Biochemist: The target is a methyltransferase type 11 domain-containing protein from Actinomycetes.

Its sequence is: MDVIPAARAAKWMVGDRLSTVLHLGDGGLAYELAEQGHDVLVLGDDVSQVRNPELSYVCSGGDRLPLRSSTFDVVITPFFEESPAALAEYARVLVPGGLLSSMSRRYDDSIPWMRRLRAITGDREAPEPAVDTFSASGLFGTPEVEVFNAWEELDLPHLLRFAEQTRRPTVPESALGAVHDLWREYSTSSSKLRLRHETRCVRAVVDKSALASEPDPPDAILLSLD

The starting minibinder is: LSEKKKELFKALDKAPDKVKDPEKKKQLEKAVEEAKEKVKEIPDGLDINVGFTEDSKGKIVPAIIYNGKFIDLLEYYFEGSN

Co-folded model of the target and the binder:
């Protein structure tokens, strides 16, 4: 049983060639991709996302990417549904034939303890990927989809970390006290729970010829500092 | 506040004085204060650079760069910082 899906998903989303990768969002795959030998830049809007001083980050609140055109082999976005303007920016920064990739994680709600955990944490599944969003833009070819299934065994410390990581901000930390009751109810003689999840990955090749003209870059602010 | 951050803030405070356009000067002053607030949240000891770009509405916004391996890939990095 394969319990290391992140490495397989990362390899599929980027491909086998050593690549320059722009990872949007919290950079959740950035460490794995760097371990595989890729050059990874994380771009997000929250300085608290700096987690690893050996990784490169850009924090910008603008909706235009502060990056040169035709620079990246792969763009990874945490979103399956993007505005036309966002997709045009991804197409701009990609090299010809580059990839736009995304992934989402789903958990098995058929499991009673998982449903109860979600009631405690307030966690909700991400929306189903809108695969057609990439194609509808006219900037990307037919999306490819790959699915990776995995399971893990959780002890109590791991379950508590998982609950904290998935707790919605509107749910107080004190609500996590119920996770201990959940653990006692479901982790009988085995002292373990099994978490099953599905990682769905999407990738599409950019068609830069569909950019009839590349969007004008924002004006540079040229300042002379003496 | 570390010595590196103090020097960065001094340089940021002077950046608007070099801008001739009064409207862009006002915008840059606001972006400098935003950049300072973001830099304060960052742990000391990291290699930090600050650049400025425009959003789709033409607003000047900061870009905070850590570990400047990719600094030459930024099309709109703050020129004239030397």
């Amino acid at each position: 049983m394969d319990v290391i899906p992140a490495a397989r998903a990362a390899k599929w989303m980027v491909g086998d060639r050593l690549s320059t990768v722009l990872h949007l969002g919290d950079g959740g795959l950035a460490y794995e991709l760097a371990e595989q030998g890729h050059d990874v830049l994380v771009l997000g809007d929250d300085v608290s996302q700096v987690r690893n001083p050996e990784l490169s980050y850009v924090c910008s609140g603008g909706d235009r990417l502060p990056l040169r055109s035709s620079t990246f082999d792969v763009v990874i976005t945490p979103f399956f549904e993007e505005s036309p303007a966002a997709l045009a920016e991804y197409a701009r920064v990609l090299v010809p034939g580059g990839l736009l990739s995304s992934m989402s994680r789903r958990y098995d709600d058929s499991i009673p303890w998982m449903r109860r955990l979600r009631a405690i944490t307030g966690d909700r599944e991400a929306p189903e990927p809108a695969v057609d969003t990439f194609s509808a833009s006219g900037l990307f070819g037919t999306p490819e989809v790959e699915v990776f299934n995995a399971w893990e065994e959780l002890d109590l410390p791991h379950l508590l970390r998982f609950a904290e990581q998935t707790r919605r901000p509107t749910v107080p930390e004190s609500a996590l006290g119920a996770v201990h009751d959940l653990w006692r109810e479901y982790s009988t003689s085995s002292s373990k729970l099994r978490l099953r999840h599905e990682t769905r990955c999407v990738r599409a090749v950019v068609d830069k010829s569909a950019l009839a003209s590349e969007p004008d870059p924002p004006d540079a602010i040229l300042l002379s500092l003496d | 506040l570390s010595e590196k951050k103090k020097e960065l803030f001094k340089a940021l405070d002077k950046a608007p004085d070099k801008v001739k356009d009064p409207e862009k000067k006002k915008q840059l002053e606001k972006a400098v204060e935003e950049a300072k607030e973001k830099v304060k949240e960052i742990p000391d000891g990291l290699d930090i650079n600050v650049g400025f770009t425009e959003d789709s509405k033409g607003k000047i916004v900061p870009a905070i760069i850590y570990n400047g391996k990719f600094i030459d890939l930024l099309e709109y990095y703050f020129e004239g910082s030397n």

Structural biologist: All structures and outcomes here come from comparing computed predictions, not from measurements.

Biochemist: Binder loop residue E79 grazes target I221 and L222. Does E79→L weaken predicted binding?

Structural biologist: No, it strengthens it, and the edit is kept. L79 makes no steady target contact in this model, so the contacts leave the gain unexplained.

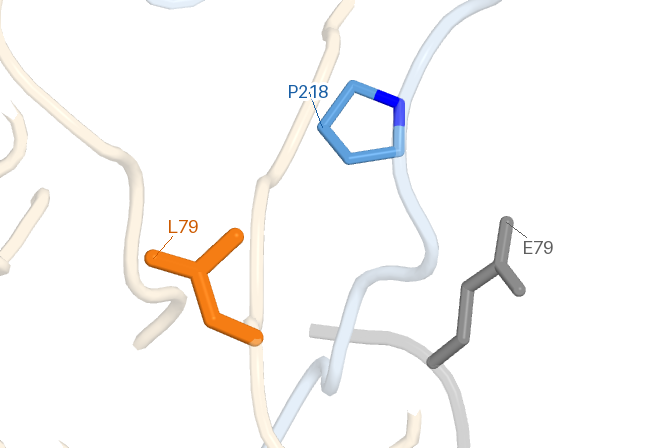
E79→L near target P218, with the old binder overlaid on the new pose, the old side chain gray, the new orange and the target blue. Only one of the repeated predictions is pictured each time, with dashes for its possible hydrogen bonds; the text follows the consensus of the predictions, so the two can differ.

Biochemist: D55, on the binder's first strand, lies near the like-charged target D63. Might D55→T make a weaker binder than the best design so far?

Structural biologist: Not weaker, just equivalent in the prediction, so D55 stays. Threonine brushes target G62, D63 and R64. Any relief of repulsion may be offset by binder E75 losing its salt bridge to target R64.

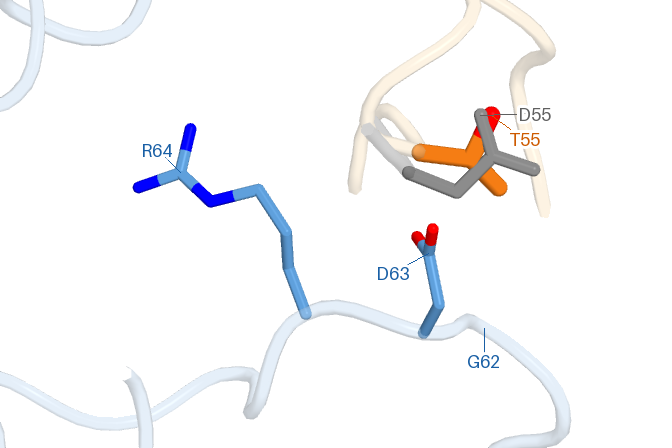
D55→T beside target G62, D63 and R64.

Biochemist: A15, in the binder's first helix, skims target L223. Is the A15→S variant predicted to bind more strongly?

Structural biologist: No, it appears comparable and is set aside. Serine has no lasting target contact, suggesting a peripheral position.

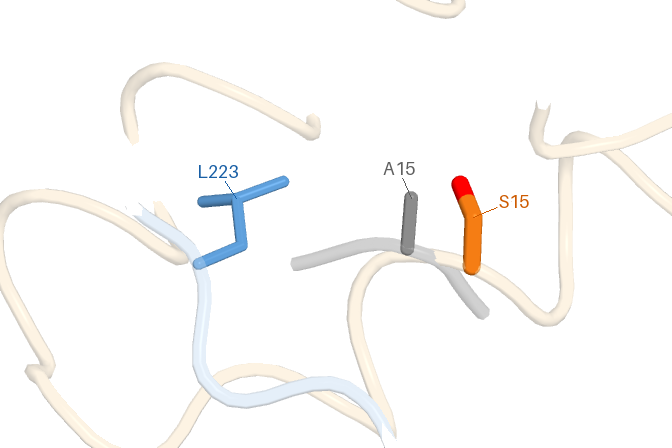
A15→S with target L223.

Biochemist: F52, on the binder's first strand, lightly contacts target I221 and L223. Is F52→K a predicted improvement?

Structural biologist: No, a large step backward. Lysine grazes target D219, A220 and I221, the pose shifts, and binder D72 and E75 lose their respective links to target R68 and R64. The phenyl ring may support the binder's fold in a way a charged chain cannot.

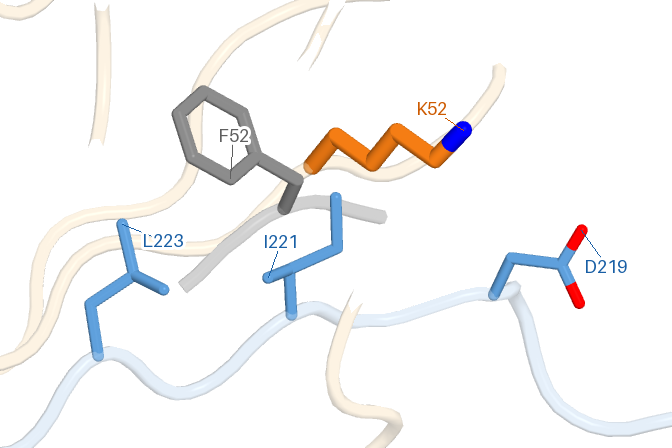
F52→K near target D219, I221 and L223.

Biochemist: Binder loop residue E75 forms salt bridges with target R64 and R92, shares a backbone hydrogen bond with P66, and contacts L67, R68 and P217. Does E75→A weaken binding?

Structural biologist: No, predicted binding is about unchanged, and E75 stays. Alanine retains the backbone bond and the L67 contact, so the salt bridges seem dispensable.

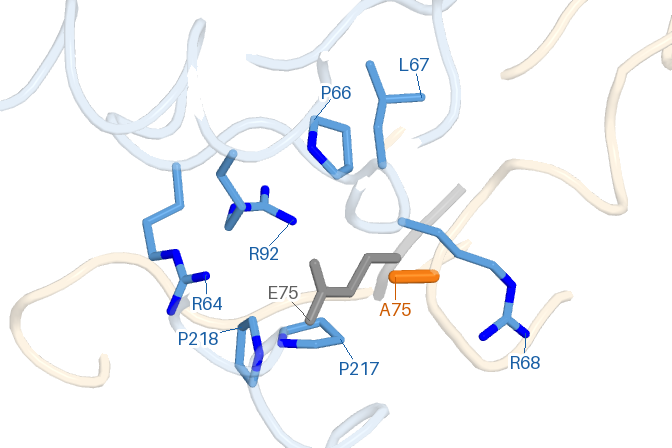
E75→A among target R64, P66, L67, R68 and R92.

Biochemist: Next door, binder L74 rests against target V58. Could L74→A make a weaker binder?

Structural biologist: It is modelled as equivalent, and is not adopted. Alanine only brushes target P66, while binder E75 loses its salt bridges and backbone bond. The contacts don't explain why this costs so little.

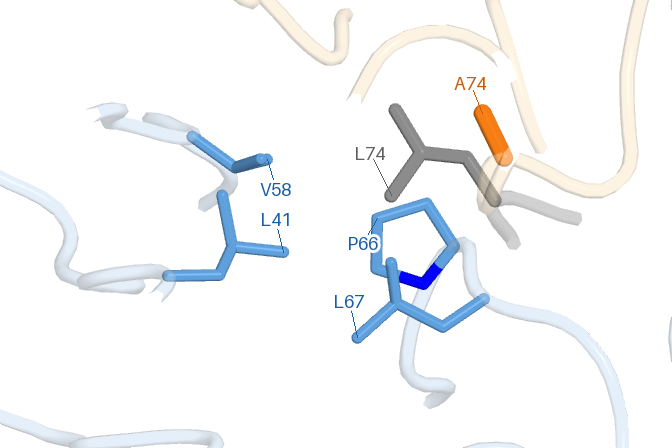
L74→A near target L41, V58, P66 and L67.

Biochemist: In the same loop, binder L73 bonds backbone to backbone with target R68 and touches T71. Binder F78 bonds likewise with target D219 and touches A220 and I221. Is the variant with L73→K and F78→Y predicted to bind more strongly?

Structural biologist: Yes, it appears to, and both edits carry forward. K73 preserves leucine's contacts, while Y78 lies against target L223 instead. More polar side chains may suit these sites, but neither edit can be credited alone.

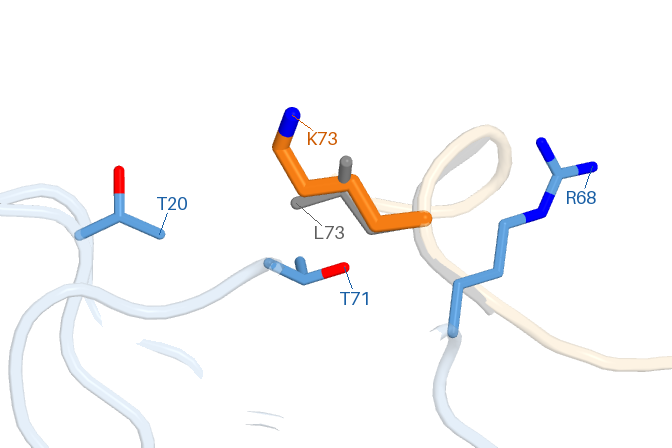
L73→K beside target T20, R68 and T71.

Biochemist: I64, on the binder's second strand, pairs its backbone with target C59, while binder loop residue S81 has no steady partner. Are I64→W and S81→R together a predicted improvement?

Structural biologist: No, a large step backward. The binder cannot be placed reliably, so its new contacts are unknown. Tryptophan might crowd the strand pairing, though arginine could also contribute.

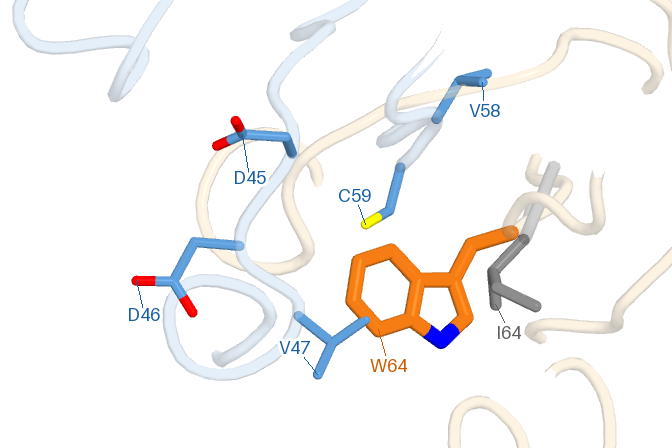
I64→W overlaid on the earlier design's pose, near target D45, D46, V47, V58 and C59.

Biochemist: Binder D55 skims target G62, D63 and R64, and binder loop residue S56 hydrogen-bonds to D63 through backbone and side chain. Do D55→Y and S56→W weaken predicted binding?

Structural biologist: Yes, greatly, so neither is kept. Y55 bonds to the backbone of target G61 and lies along G61 to D63, while W56 merely leans on D63. Losing serine's bonds is a plausible cause, but the edits are not separated.

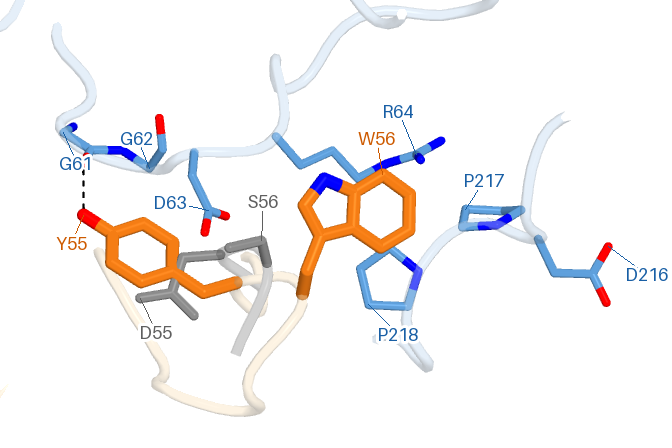
D55→Y and S56→W around target G61, G62, D63 and R64.

Biochemist: Y66, on the binder's second strand, contacts target V50 and Y57 and pairs with Y57's backbone. Might Y66→I make a weaker binder?

Structural biologist: Not weaker; predicted stronger, in fact, and it joins the best design so far. Isoleucine keeps those interactions. Binder L46 now meets target P53, while binder T53 leaves target P66. Beta-branched residues favor strands, so isoleucine may steady the pairing.

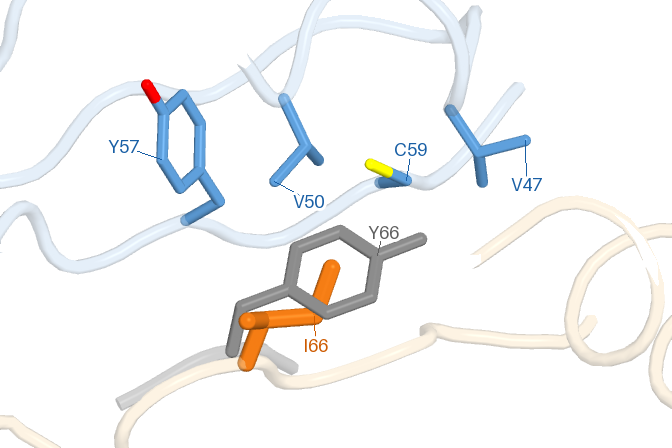
Y66→I among target V47, V50, Y57 and C59.

Biochemist: Neither binder N49, on the first strand, nor S81 steadily touches the target. Is the variant with N49→M and S81→N predicted to bind more strongly?

Structural biologist: No, it appears comparable and is dropped. Neither new side chain finds a stable partner on the target, which is probably why.

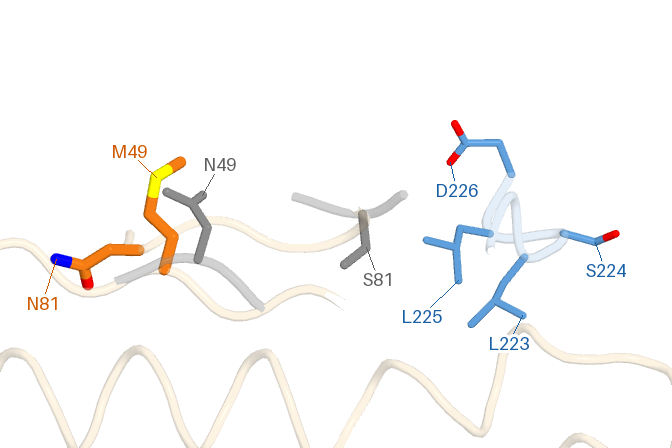
N49→M and S81→N with target L223, S224, L225 and D226.

Biochemist: A63, on the binder's second strand, grazes target V58, C59, S60 and P66. Is A63→I a predicted improvement?

Structural biologist: No, roughly equal, so alanine stays. Isoleucine settles against target P66, but binder P62 loses its backbone bond to target S60, perhaps cancelling the benefit.

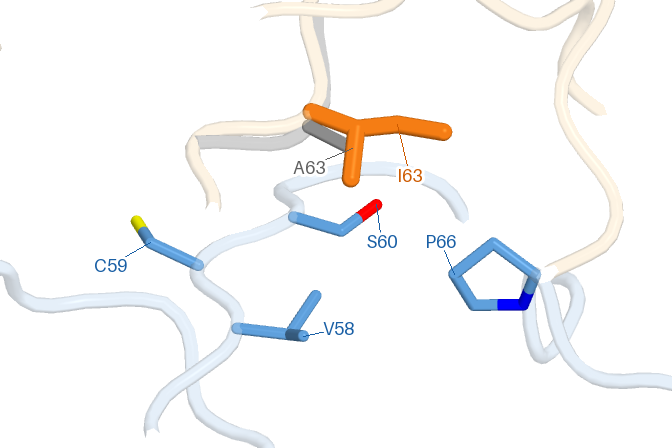
A63→I beside target V58, C59, S60 and P66.

Biochemist: Binder loop residue N67 hydrogen-bonds to the backbones of target P53 and L55, and its own backbone bonds to target S56. Does N67→V weaken predicted binding?

Structural biologist: Yes, so N67 remains. Valine keeps the S56 bond and touches P53 and L55, but has no amide to bond with them, which likely explains the loss.

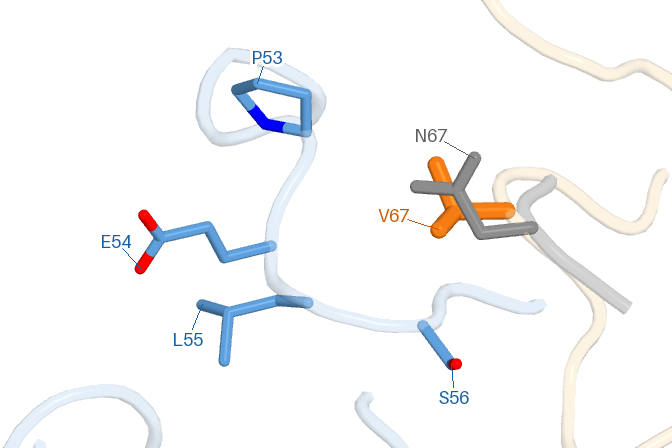
N67→V beside target P53, E54, L55 and S56.

Biochemist: Binder S81 still lacks a steady target contact. Could S81→G make a weaker binder?

Structural biologist: Just an equivalent one, by prediction, so serine stays. Glycine finds no partner either, suggesting this tail position contributes little.

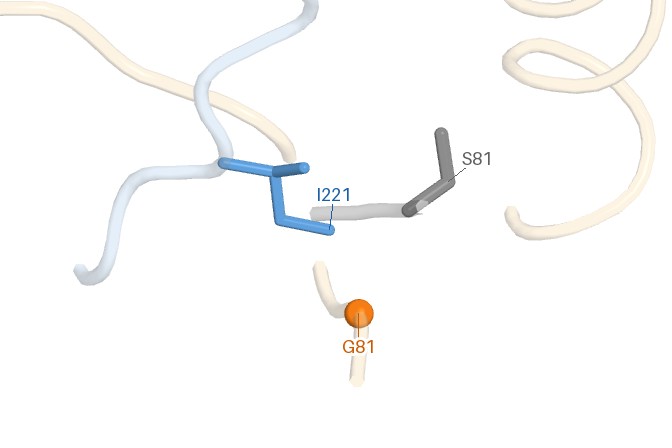
S81→G near target I221, with the old binder overlaid on the new pose.

Biochemist: Back at binder A63, with its light contacts to target V58 through S60 and P66, is A63→N predicted to bind more strongly?

Structural biologist: No, it appears comparable and is not retained. Asparagine touches target P66 and hydrogen-bonds to S60, while binder P62 loses its own bond there. As with isoleucine, this looks like an even trade.

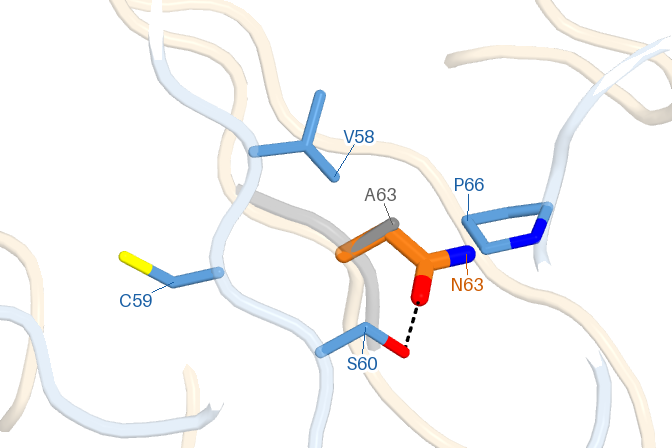
A63→N beside target V58, C59, S60 and P66.

Biochemist: Which design is best overall?

Structural biologist: The one carrying Y66→I, L73→K, F78→Y and E79→L. It is predicted to bind far better than the start, with a confidently modelled interface.

Its sequence is: LSEKKKELFKALDKAPDKVKDPEKKKQLEKAVEEAKEKVKEIPDGLDINVGFTEDSKGKIVPAIIINGKFIDKLEYYYLGSN

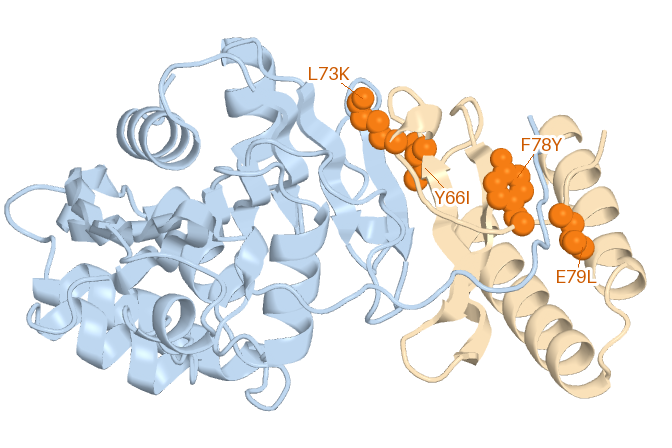
The final complex, with the target pale blue, the binder pale orange and side chains that differ from the start as orange spheres.

Biochemist: What does this target want from a binder?

Structural biologist: The predictions favor a hydrophobic strand at binder positions 64 to 66, pairing with the backbones of target C59 and Y57 and covering V50 and V58, with isoleucine preferred to tyrosine at 66. Small hydrogen-bonding residues flank it: binder S56 for target D63, and binder N67 for the backbone of target P53 and L55.

In the following loop, they favor lysine at 73 together with tyrosine at 78, and leucine at 79, which contacts target I221 in the final model. Binder F70 also covers target V40 and L41, though no variant tests it. The binder's side chains at 63, 74 and 75 seem less critical.

The predictions argue against lysine replacing binder F52 or valine replacing N67 and, less certainly because those edits come in pairs, against bulky aromatics at binder positions 55, 56 and 64.